The target is an ABC transporter substrate-binding protein from unclassified Deltaproteobacteria.

Target sequence: MACLRRGLGCWVLILALSWAGPSPLLAGGPLQLVRDTIDQLTNILQIPLSPDGSRTPQRSVLLHRALELGFDFSGMARMSLGSHWERLAARQNEFVPVFTAFAERAYLVKIESLKDMKVVYLRERVDRRMAQVDTRVEPPVGEYIPVNYRLHLVGGEWKIYDVLIGNVSVVENYRAQFQRVLRYASFDNLLKRLQENLPERES

Starting nanobody, numbered sequentially along the chain: QVQLVESGGGLVRTGGSLRLSCAASGSSAWLVGEKWYRQAPGLQREWIATINVFFLPDYASSVEGRFTGSRENEETVYLYLNNLEPEDTAVYYCEVEDLSGKTSYWGQGTQVTVSS

The two are predicted to dock like this:
């Protein structure tokens, strides 16, 4: 049978090869996204600080890029405002960058403090375009802490939109806090409060 | 193990200001909540502020507008006490909680005394 030269056997082989090709494109599931994000951040944290202990511009840029690759901060901002999001209309473009800077600062502070801890990946649950990855942080001494990640698809890629630390949802707490501020104060006041809690700008 | 040291207390006249600090030593990597309490002689300990790495600061109504929490670096939290009154006289404590929220750590306290 000259199928390799004539097409019939080649067609069977082509179908098998075609069948194998798409699988590598699907390797980025929710658990892998979380693992890759944590591994990337951990690796960047191994870059030495300046002799005076300050962060270098390159290290800071890499850390922010790694966070933005793994996290959907725009979605977090929207969910953190809840029903107030739609009322902002055009001012949504003002809120998202300020919120992102505020949230990134907080996650970087915690990731730096967690760099010596072991992360254990427990399970992954996927329901259509939503997912959750359960982990446990194991400090050198003391109790293990559950840290769970909620993800959704953004442009065909999994992104983290919430973190639950010790069963406390960061996004739900932002929403509760922001709703309290907006009940008796302006949106400009909320923006000012967020900006006042940012660290000094890095050069 | 985590050890907390409050500092910055002292004697001040009515209308004066103080800056308290809470510095954590040891492994604090899993701690999420930084809270301030005060205890006047013969009274129960009163929550006055929550300074958290993730969230906006929150204050008791008795001190809101006069007290401001801030973080100058990753290791120390400050509480600025402004427009102090004799009723603010107390021992001020900081408390931090682990990531699980089950274990809390307390400092020894720092005395604030406001004279008329």
């Amino acid at each position: 049978m000259a199928c390799l030269r004539r097409g019939l056997g080649c067609w069977v082989l082509i179908l098998a090869l075609s069948w194998a090709g798409p699988s590598p494109l699907l390797a980025g599931g929710p658990l892998q996204l979380v693992r890759d994000t944590i591994d990337q951040l951990t690796n960047i944290l191994q870059i030495p600080l300046s002799p005076d202990g300050s962060r270098t511009p390159q290290r800071s840029v890499l850390l922010h890029r790694a966070l933005e690759l793994g996290f959907d901060f725009s979605g977090m901002a929207r969910m953190s405002l809840g029903s107030h999001w739609e009322r902002l209309a055009a001012r949504q473009n003002e809120f998202v960058p300020v919120f992102t800077a505020f949230a990134e600062r907080a996650y970087l502070v915690k990731i730096e403090s967690l760099k010596d801890m072991k992360v254990v990946y427990l399970r992954e649950r996927v329901d259509r375009r939503m997912a959750q990855v359960d982990t446990r942080v194991e400090p050198p001494v003391g109790e293990y802490i559950p840290v769970n990640y909620r993800l959704h698809l953004v442009g065909g890629e999994w992104k983290i939109y919430d973190v639950l630390i010790g069963n406390v949802s960061v996004v739900e707490n932002y929403r509760a806090q922001f709703q309290r501020v907006l009940r008796y104060a302006s949106f400009d006041n909320l923006l000012k409060r967020l900006q006042e809690n940012l660290p000094e700008r890095e050069s | 193990q985590v050890q907390l040291v409050e500092s910055g207390g002292g004697l001040v006249r009515t209308g004066g200001s103080l800056r308290l600090s809470c510095a954590a030593s040891g492994s604090s990597a899993w701690l999420v909540g930084e809270k301030w309490y005060r205890q006047a002689p013969g009274l129960q300990r009163e929550w006055i502020a929550t300074i958290n790495v993730f969230f906006l600061p929150d204050y008791a109504s008795s001190v809101e507008g006069r007290f401001t929490g801030s973080r100058e670096n990753e290791e120390t939290v400050y509480l600025y006490l402004n427009n102090l009154e004799p009723e603010d006289t107390a021992v001020y404590y900081c408390e931090v909680e682990d990531l699980s929220g089950k274990t809390s750590y307390w400092g020894q306290g720092t005395q604030v005394t406001v004279s008329s």

Every structure and outcome described here comes from computational prediction, not from measurement.

## Round 1: Two loops

What do A29L in the binder's CDR1 loop and V53W and F54V in CDR2 do together? The variant ranks lower, so the starting design remains the running best. No reliable pose emerges, but valine may poorly replace a ring that lies against target A106, Y107, K110, I165 and V170.

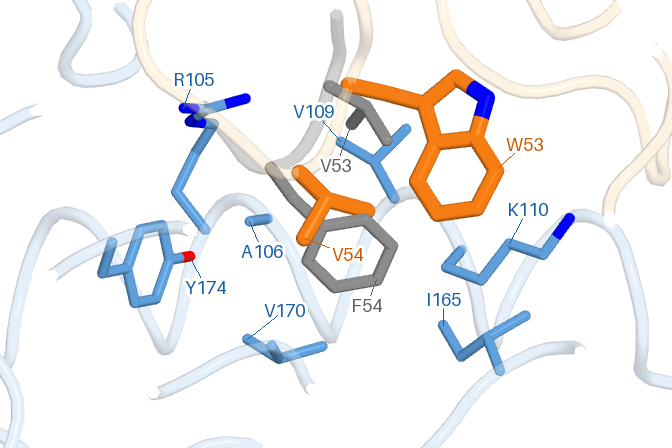
F54V and V53W near target A106, K110 and Y174, with old side chains gray, new ones orange and target residues blue. The close-ups each come from a single predicted structure, whose polar contacts are dashed; the text follows the consensus of the predictions, so the two can differ.

## Round 2: Position 29

How does A29F fare alone? It brings a predicted gain and is kept. Alanine rests on target S113 and M117, whereas phenylalanine finds no lasting partner. Binder E74 picks up target K110 as binder L31 releases it, so the contacts offer no clear explanation.

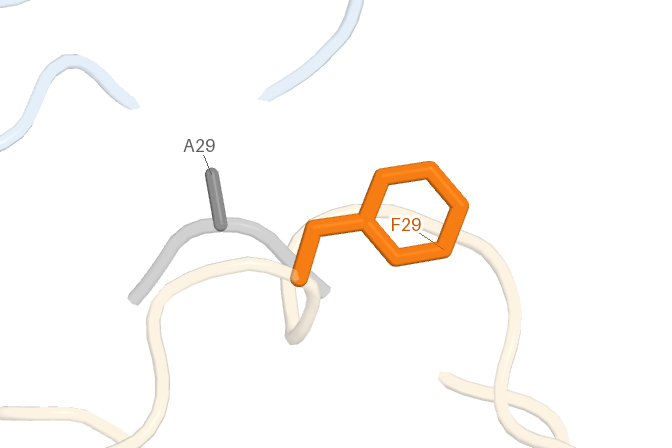
A29F, with the old binder overlaid on the new pose and no target residue close enough to show.

## Round 3: Tryptophan in CDR3

What about L99W? The modelled interaction gets stronger, making this the running best. Leucine reaches target I145, while tryptophan also covers P146 and G166, suggesting that its broad ring suits this surface. Binder L31 also regains its backbone hydrogen bond to target K110.

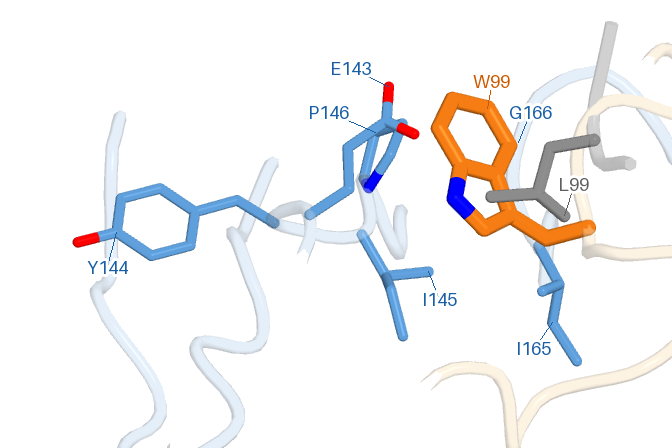
L99W beside target I145, P146 and G166.

## Round 4: Polar groups in CDR2

What happens with N52Y, P57N and D58E? The trio scores above the running best and carries forward. Binder Y52 only grazes target Q177, and binder N57 hydrogen-bonds to target N197, where proline simply packed. Binder E58, longer than the unengaged aspartate, makes a hydrogen bond to target Q177 and a salt bridge to R180. These links plausibly help, though none is tested separately.

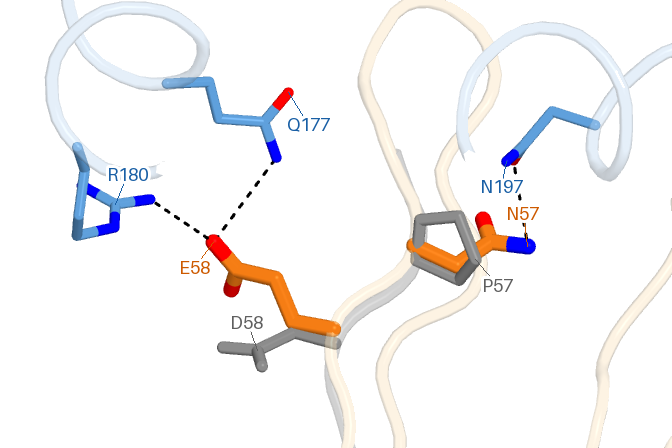
P57N and D58E with target Q177, R180 and N197.

## Round 5: Three hydrophobic positions

How do L31F, F54I and L56T compare? Predicted binding is far weaker, and they are dropped. The variant has no dependable pose. Binder L56 normally nestles against target F102, F178 and L194, an oily patch that probably suits small, polar threonine poorly, although the other substitutions may contribute.

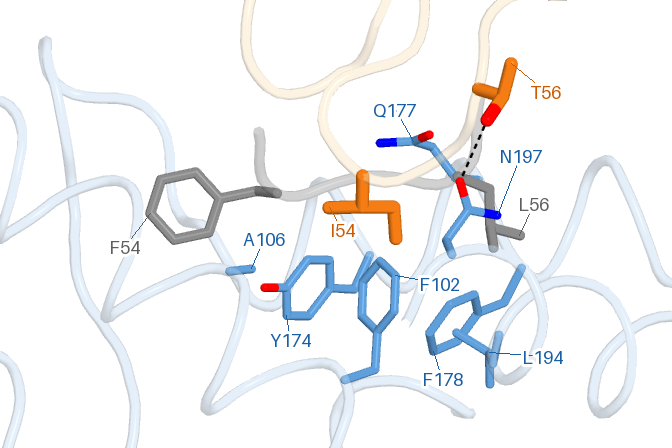
F54I and L56T near target F102, Y174 and F178.

## Round 6: Leucine at 99

Does the reversal W99L matter now? It ranks lower, so tryptophan stays. Leucine keeps target I145 but gives up E143, P146 and G166, again pointing to the value of wider coverage.

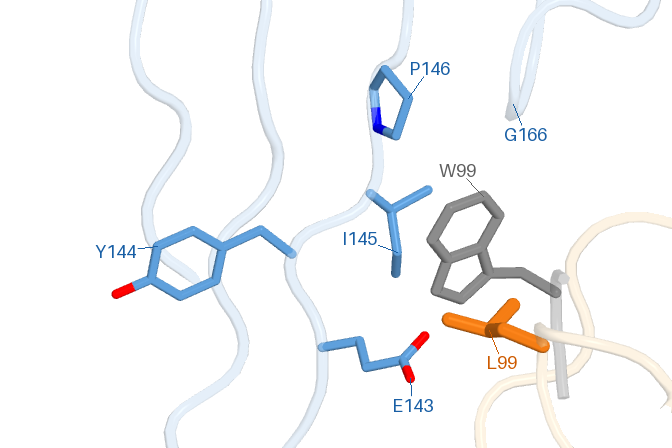
W99L beside target E143, I145, P146 and G166.

## Round 7: An isomer at 31

What does L31I change? The ranking is about level, and the running best stands. Position 31 trades packing against target V168 for a backbone hydrogen bond to K110. Binder W30 gains hydrophobic contacts while binder F29 loses some, perhaps an even exchange.

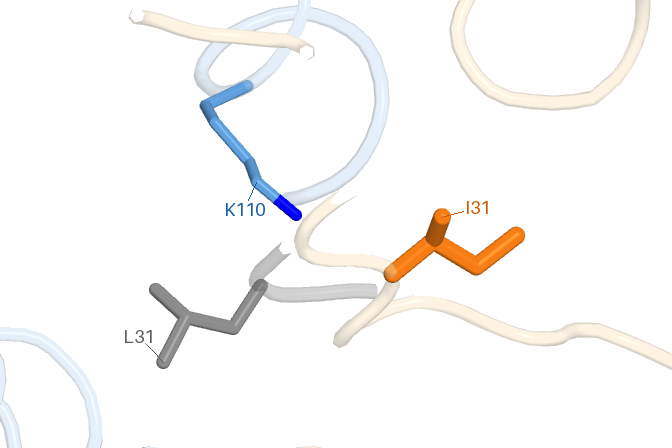
L31I and target K110, with the old binder overlaid on the new pose.

## Round 8: Across CDR1 and CDR2

Where do S27Y, L31Q, Y52F and N57R land? They score far below the running best and are discarded. The original residues include binder L31 against target V168 and binder N57 bonded to target N197. Either contact could suffer, but without a trustworthy pose the cause stays open.

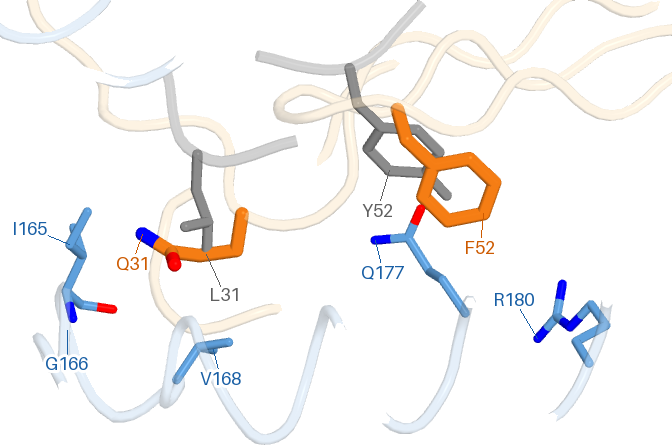
L31Q and Y52F with target V168, Q177 and R180.

## Round 9: Four aromatics

What follows from F29Y, W30G, F54L and W99L? The predicted loss is large, and none is kept. The binder cannot be placed reliably. Removing three rings probably thins the packing, including that on target Y107 and P146, though only W99L has been tested alone.

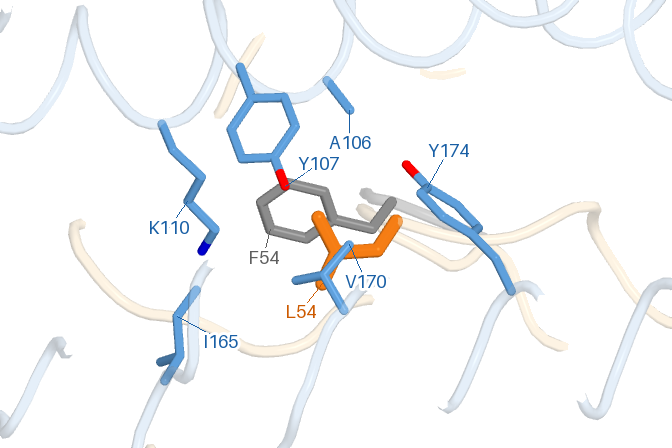
F54L overlaid on the earlier design's pose, near target A106, Y107 and Y174.

## Round 10: The CDR2 tip and position 30

How about W30E, F54G, F55L and L56Y? The modelled interaction gets much weaker, leaving the running best unchanged. Binder residues 54 to 56 normally cover target helix residues including F102, A106, Y174 and F178. Reshaping all three may spoil that fit, but no convincing pose is available to check.

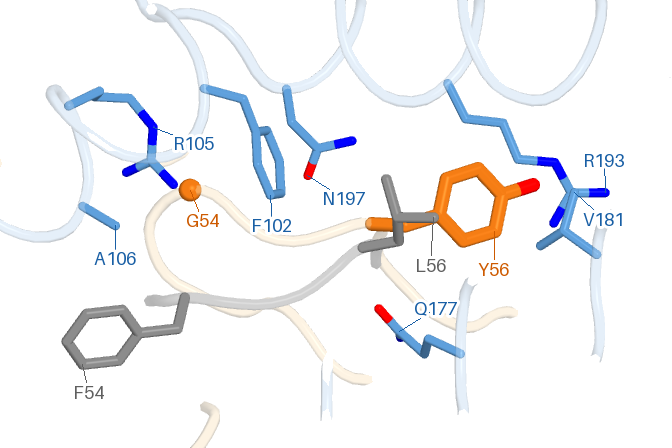
F54G and L56Y overlaid on the earlier design's pose, near target F102, A106 and Q177.

## Round 11: A charge at 103

Does T103R make a difference? It ranks about the same and is not adopted. Neither threonine nor arginine holds a steady contact with the target, which fits the result.

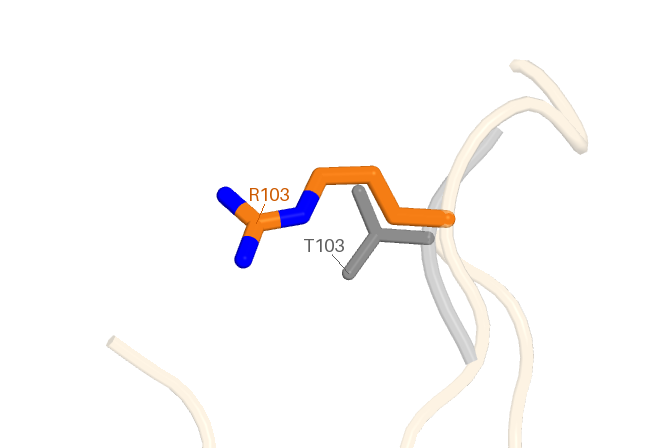
T103R, with no target residue close enough to show.

## Round 12: All three loops

What if L31I, V53T, F54L and T103R come together? Predicted binding is stronger, and all four enter the running best. Binder T53 swaps valine's packing for a hydrogen bond to target K110, which binder I31 also engages through a backbone bond. Binder L54 covers less than phenylalanine but keeps the backbone bond to target Y174, while binder R103 merely brushes target G142 and E143.

Meanwhile, binder W30 settles against target K110 and I145 and hydrogen-bonds to S113 as binder F29 withdraws. This rearrangement may explain the gain, but no single substitution can claim it.

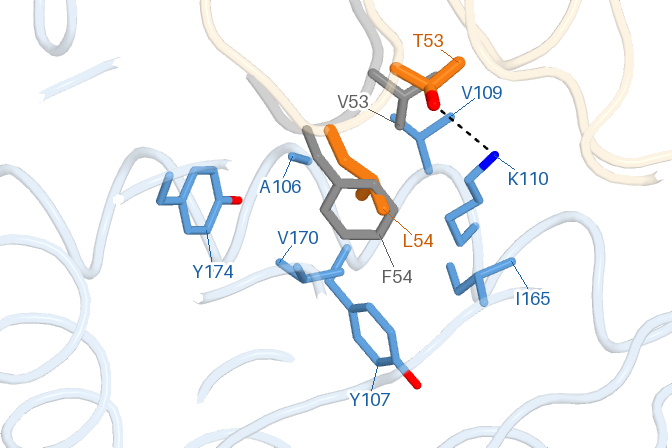
F54L and V53T near target A106, K110 and Y174.

## Round 13: Asparagine and branched side chains

What is the effect of S28N, F29I, L56V and K102T? The set ranks far lower and is left behind. Its pose is unresolved. Valine may fall short of leucine's patch around target F178, and threonine cannot reproduce the salt bridge from binder K102 to target E143.

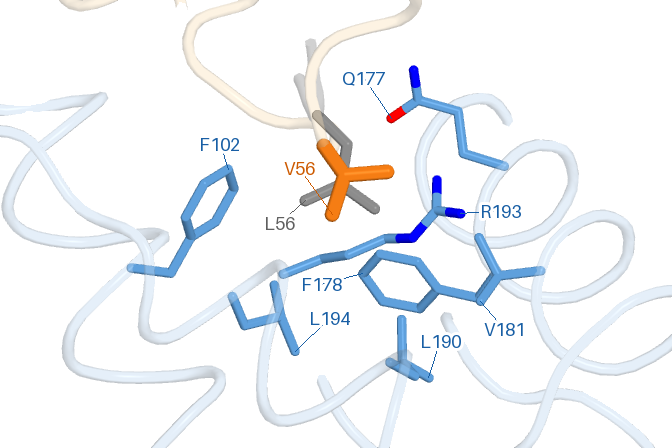
L56V overlaid on the earlier design's pose, near target F102, F178 and L194.

## Round 14: Across CDR1 and CDR3

How does the design respond to W30G, E34F, S100L and K102R? A large predicted loss rules them out. No credible pose results, but W30G is a reasonable suspect: it removes a ring that lies against target L114, M117, V137, I145, V147 and I165.

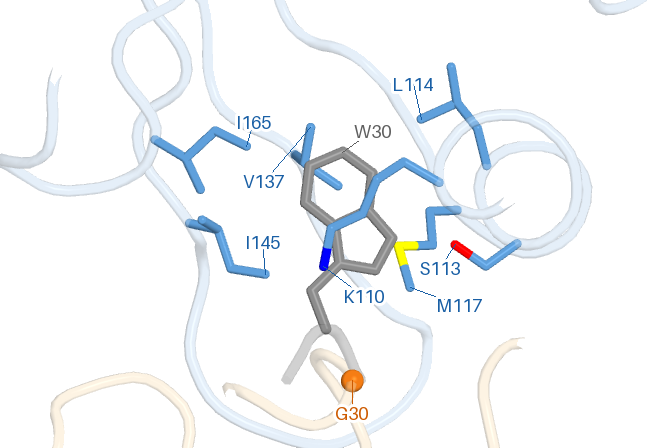
W30G overlaid on the earlier design's pose, near target S113, M117 and I145.

## Round 15: Two reversals, two other swaps

What comes of S28I, L54F, W99L and K102R? The variant scores far below the running best, which stays. Binder F54 recovers its broad packing, but I28 holds no steady contact, L99 only skims the target, and R102 lacks lysine's bridge to target E143. Hydrogen bonds from binder W30 to target S113 and binder T53 to target K110 also vanish. More packing in CDR2 apparently cannot offset these losses.

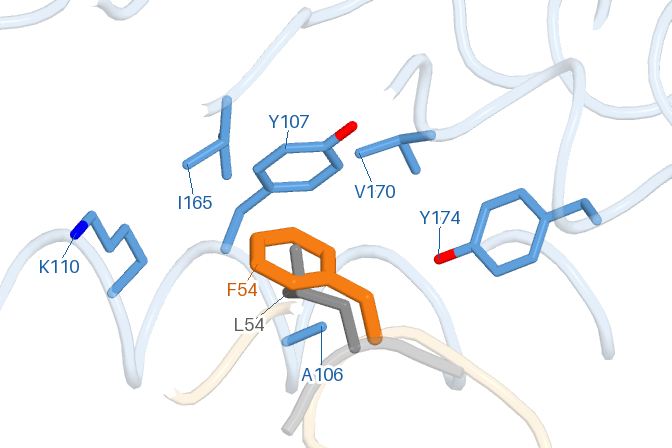
L54F among target A106, Y107, K110 and V170.

## Round 16: Acids at 31 and 53

And I31D, T53E, F55M and W99Y? Predicted binding is much weaker, so none carries forward. Both acids replace partners of target K110, yet opposite charge yields no reliable pose. Burying charges beside hydrophobic surface may be costly, as may altering the two rings that touch target V168.

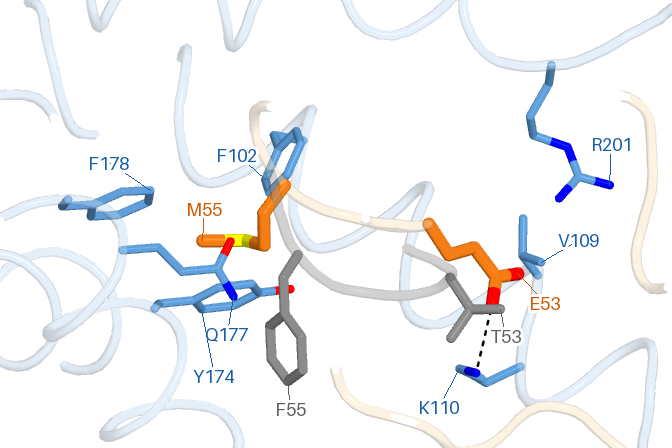
F55M and T53E with target K110, Y174 and Q177.

## Round 17: Glycine at 102

What does K102G do alone? It ranks far lower, and lysine stays. Glycine loses the salt bridge to target E143 and makes no steady contact instead. This suggests the charge pair matters, although glycine could also loosen CDR3.

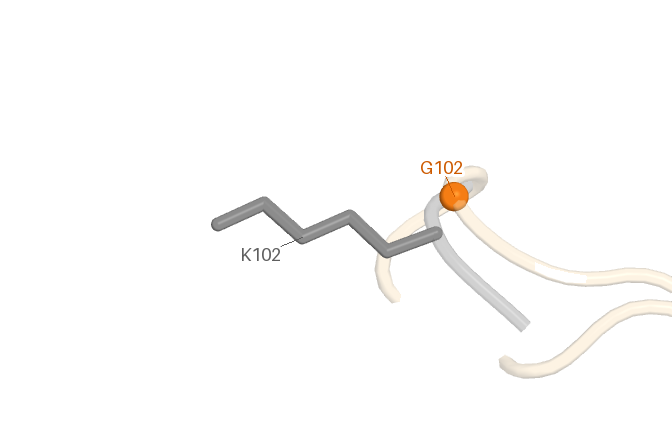
K102G, with the old binder overlaid on the new pose and no target residue close enough to show.

## Round 18: Arginine and two phenylalanines

How do F29R, Y52F and L56F perform? The modelled interaction gets weaker, and they are not kept. Binder residues 29 and 52 still touch the target only lightly. Binder F56 reaches target V181 and L190 but loses L194, and the hydrogen bonds from binder W30, I31 and T53 disappear. The bulkier ring may shift the binder, though its effect is not isolated.

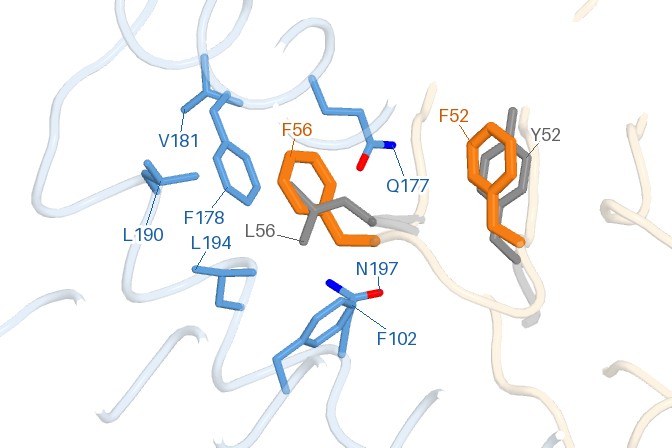
L56F and Y52F near target F102, Q177, F178 and V181.

## What the predictions favor

The best design is the one from round 12, carrying A29F, L31I, N52Y, V53T, F54L, P57N, D58E, L99W and T103R. It ranks far higher than the start, with moderate confidence in its predicted interface.

Final nanobody: QVQLVESGGGLVRTGGSLRLSCAASGSSFWIVGEKWYRQAPGLQREWIATIYTLFLNEYASSVEGRFTGSRENEETVYLYLNNLEPEDTAVYYCEVEDWSGKRSYWGQGTQVTVSS

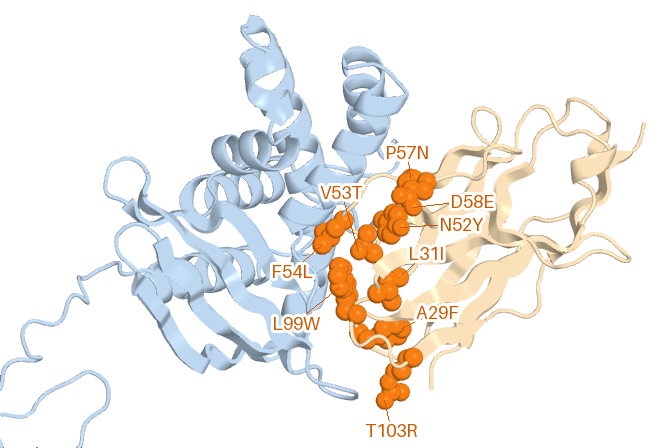
The final complex, with the target pale blue, the binder pale orange and side chains that differ from the start as orange spheres.

The predictions favor a hydrophobic core: binder W30 against the target patch around L114, M117 and I145, and binder L54, F55 and L56 along the target helices bearing A106, Y174 and F178. Single substitutions support tryptophan over leucine at binder position 99 and, for unclear reasons, phenylalanine over alanine at 29.

Around that core, they favor well-placed polar partners. Lysine at binder position 102, facing target E143, has the most direct support. Uncharged binder I31 and T53 hydrogen-bond to target K110, while binder glutamates 58, 64 and 74 pair with target R180, R193 and K110, respectively.

The predictions argue against stripping the side chain from binder K102 or returning W99 to leucine. Removing the ring at 30, replacing leucine at 56 and placing acids at 31 and 53 also look unfavorable, though that evidence comes only from combined substitutions.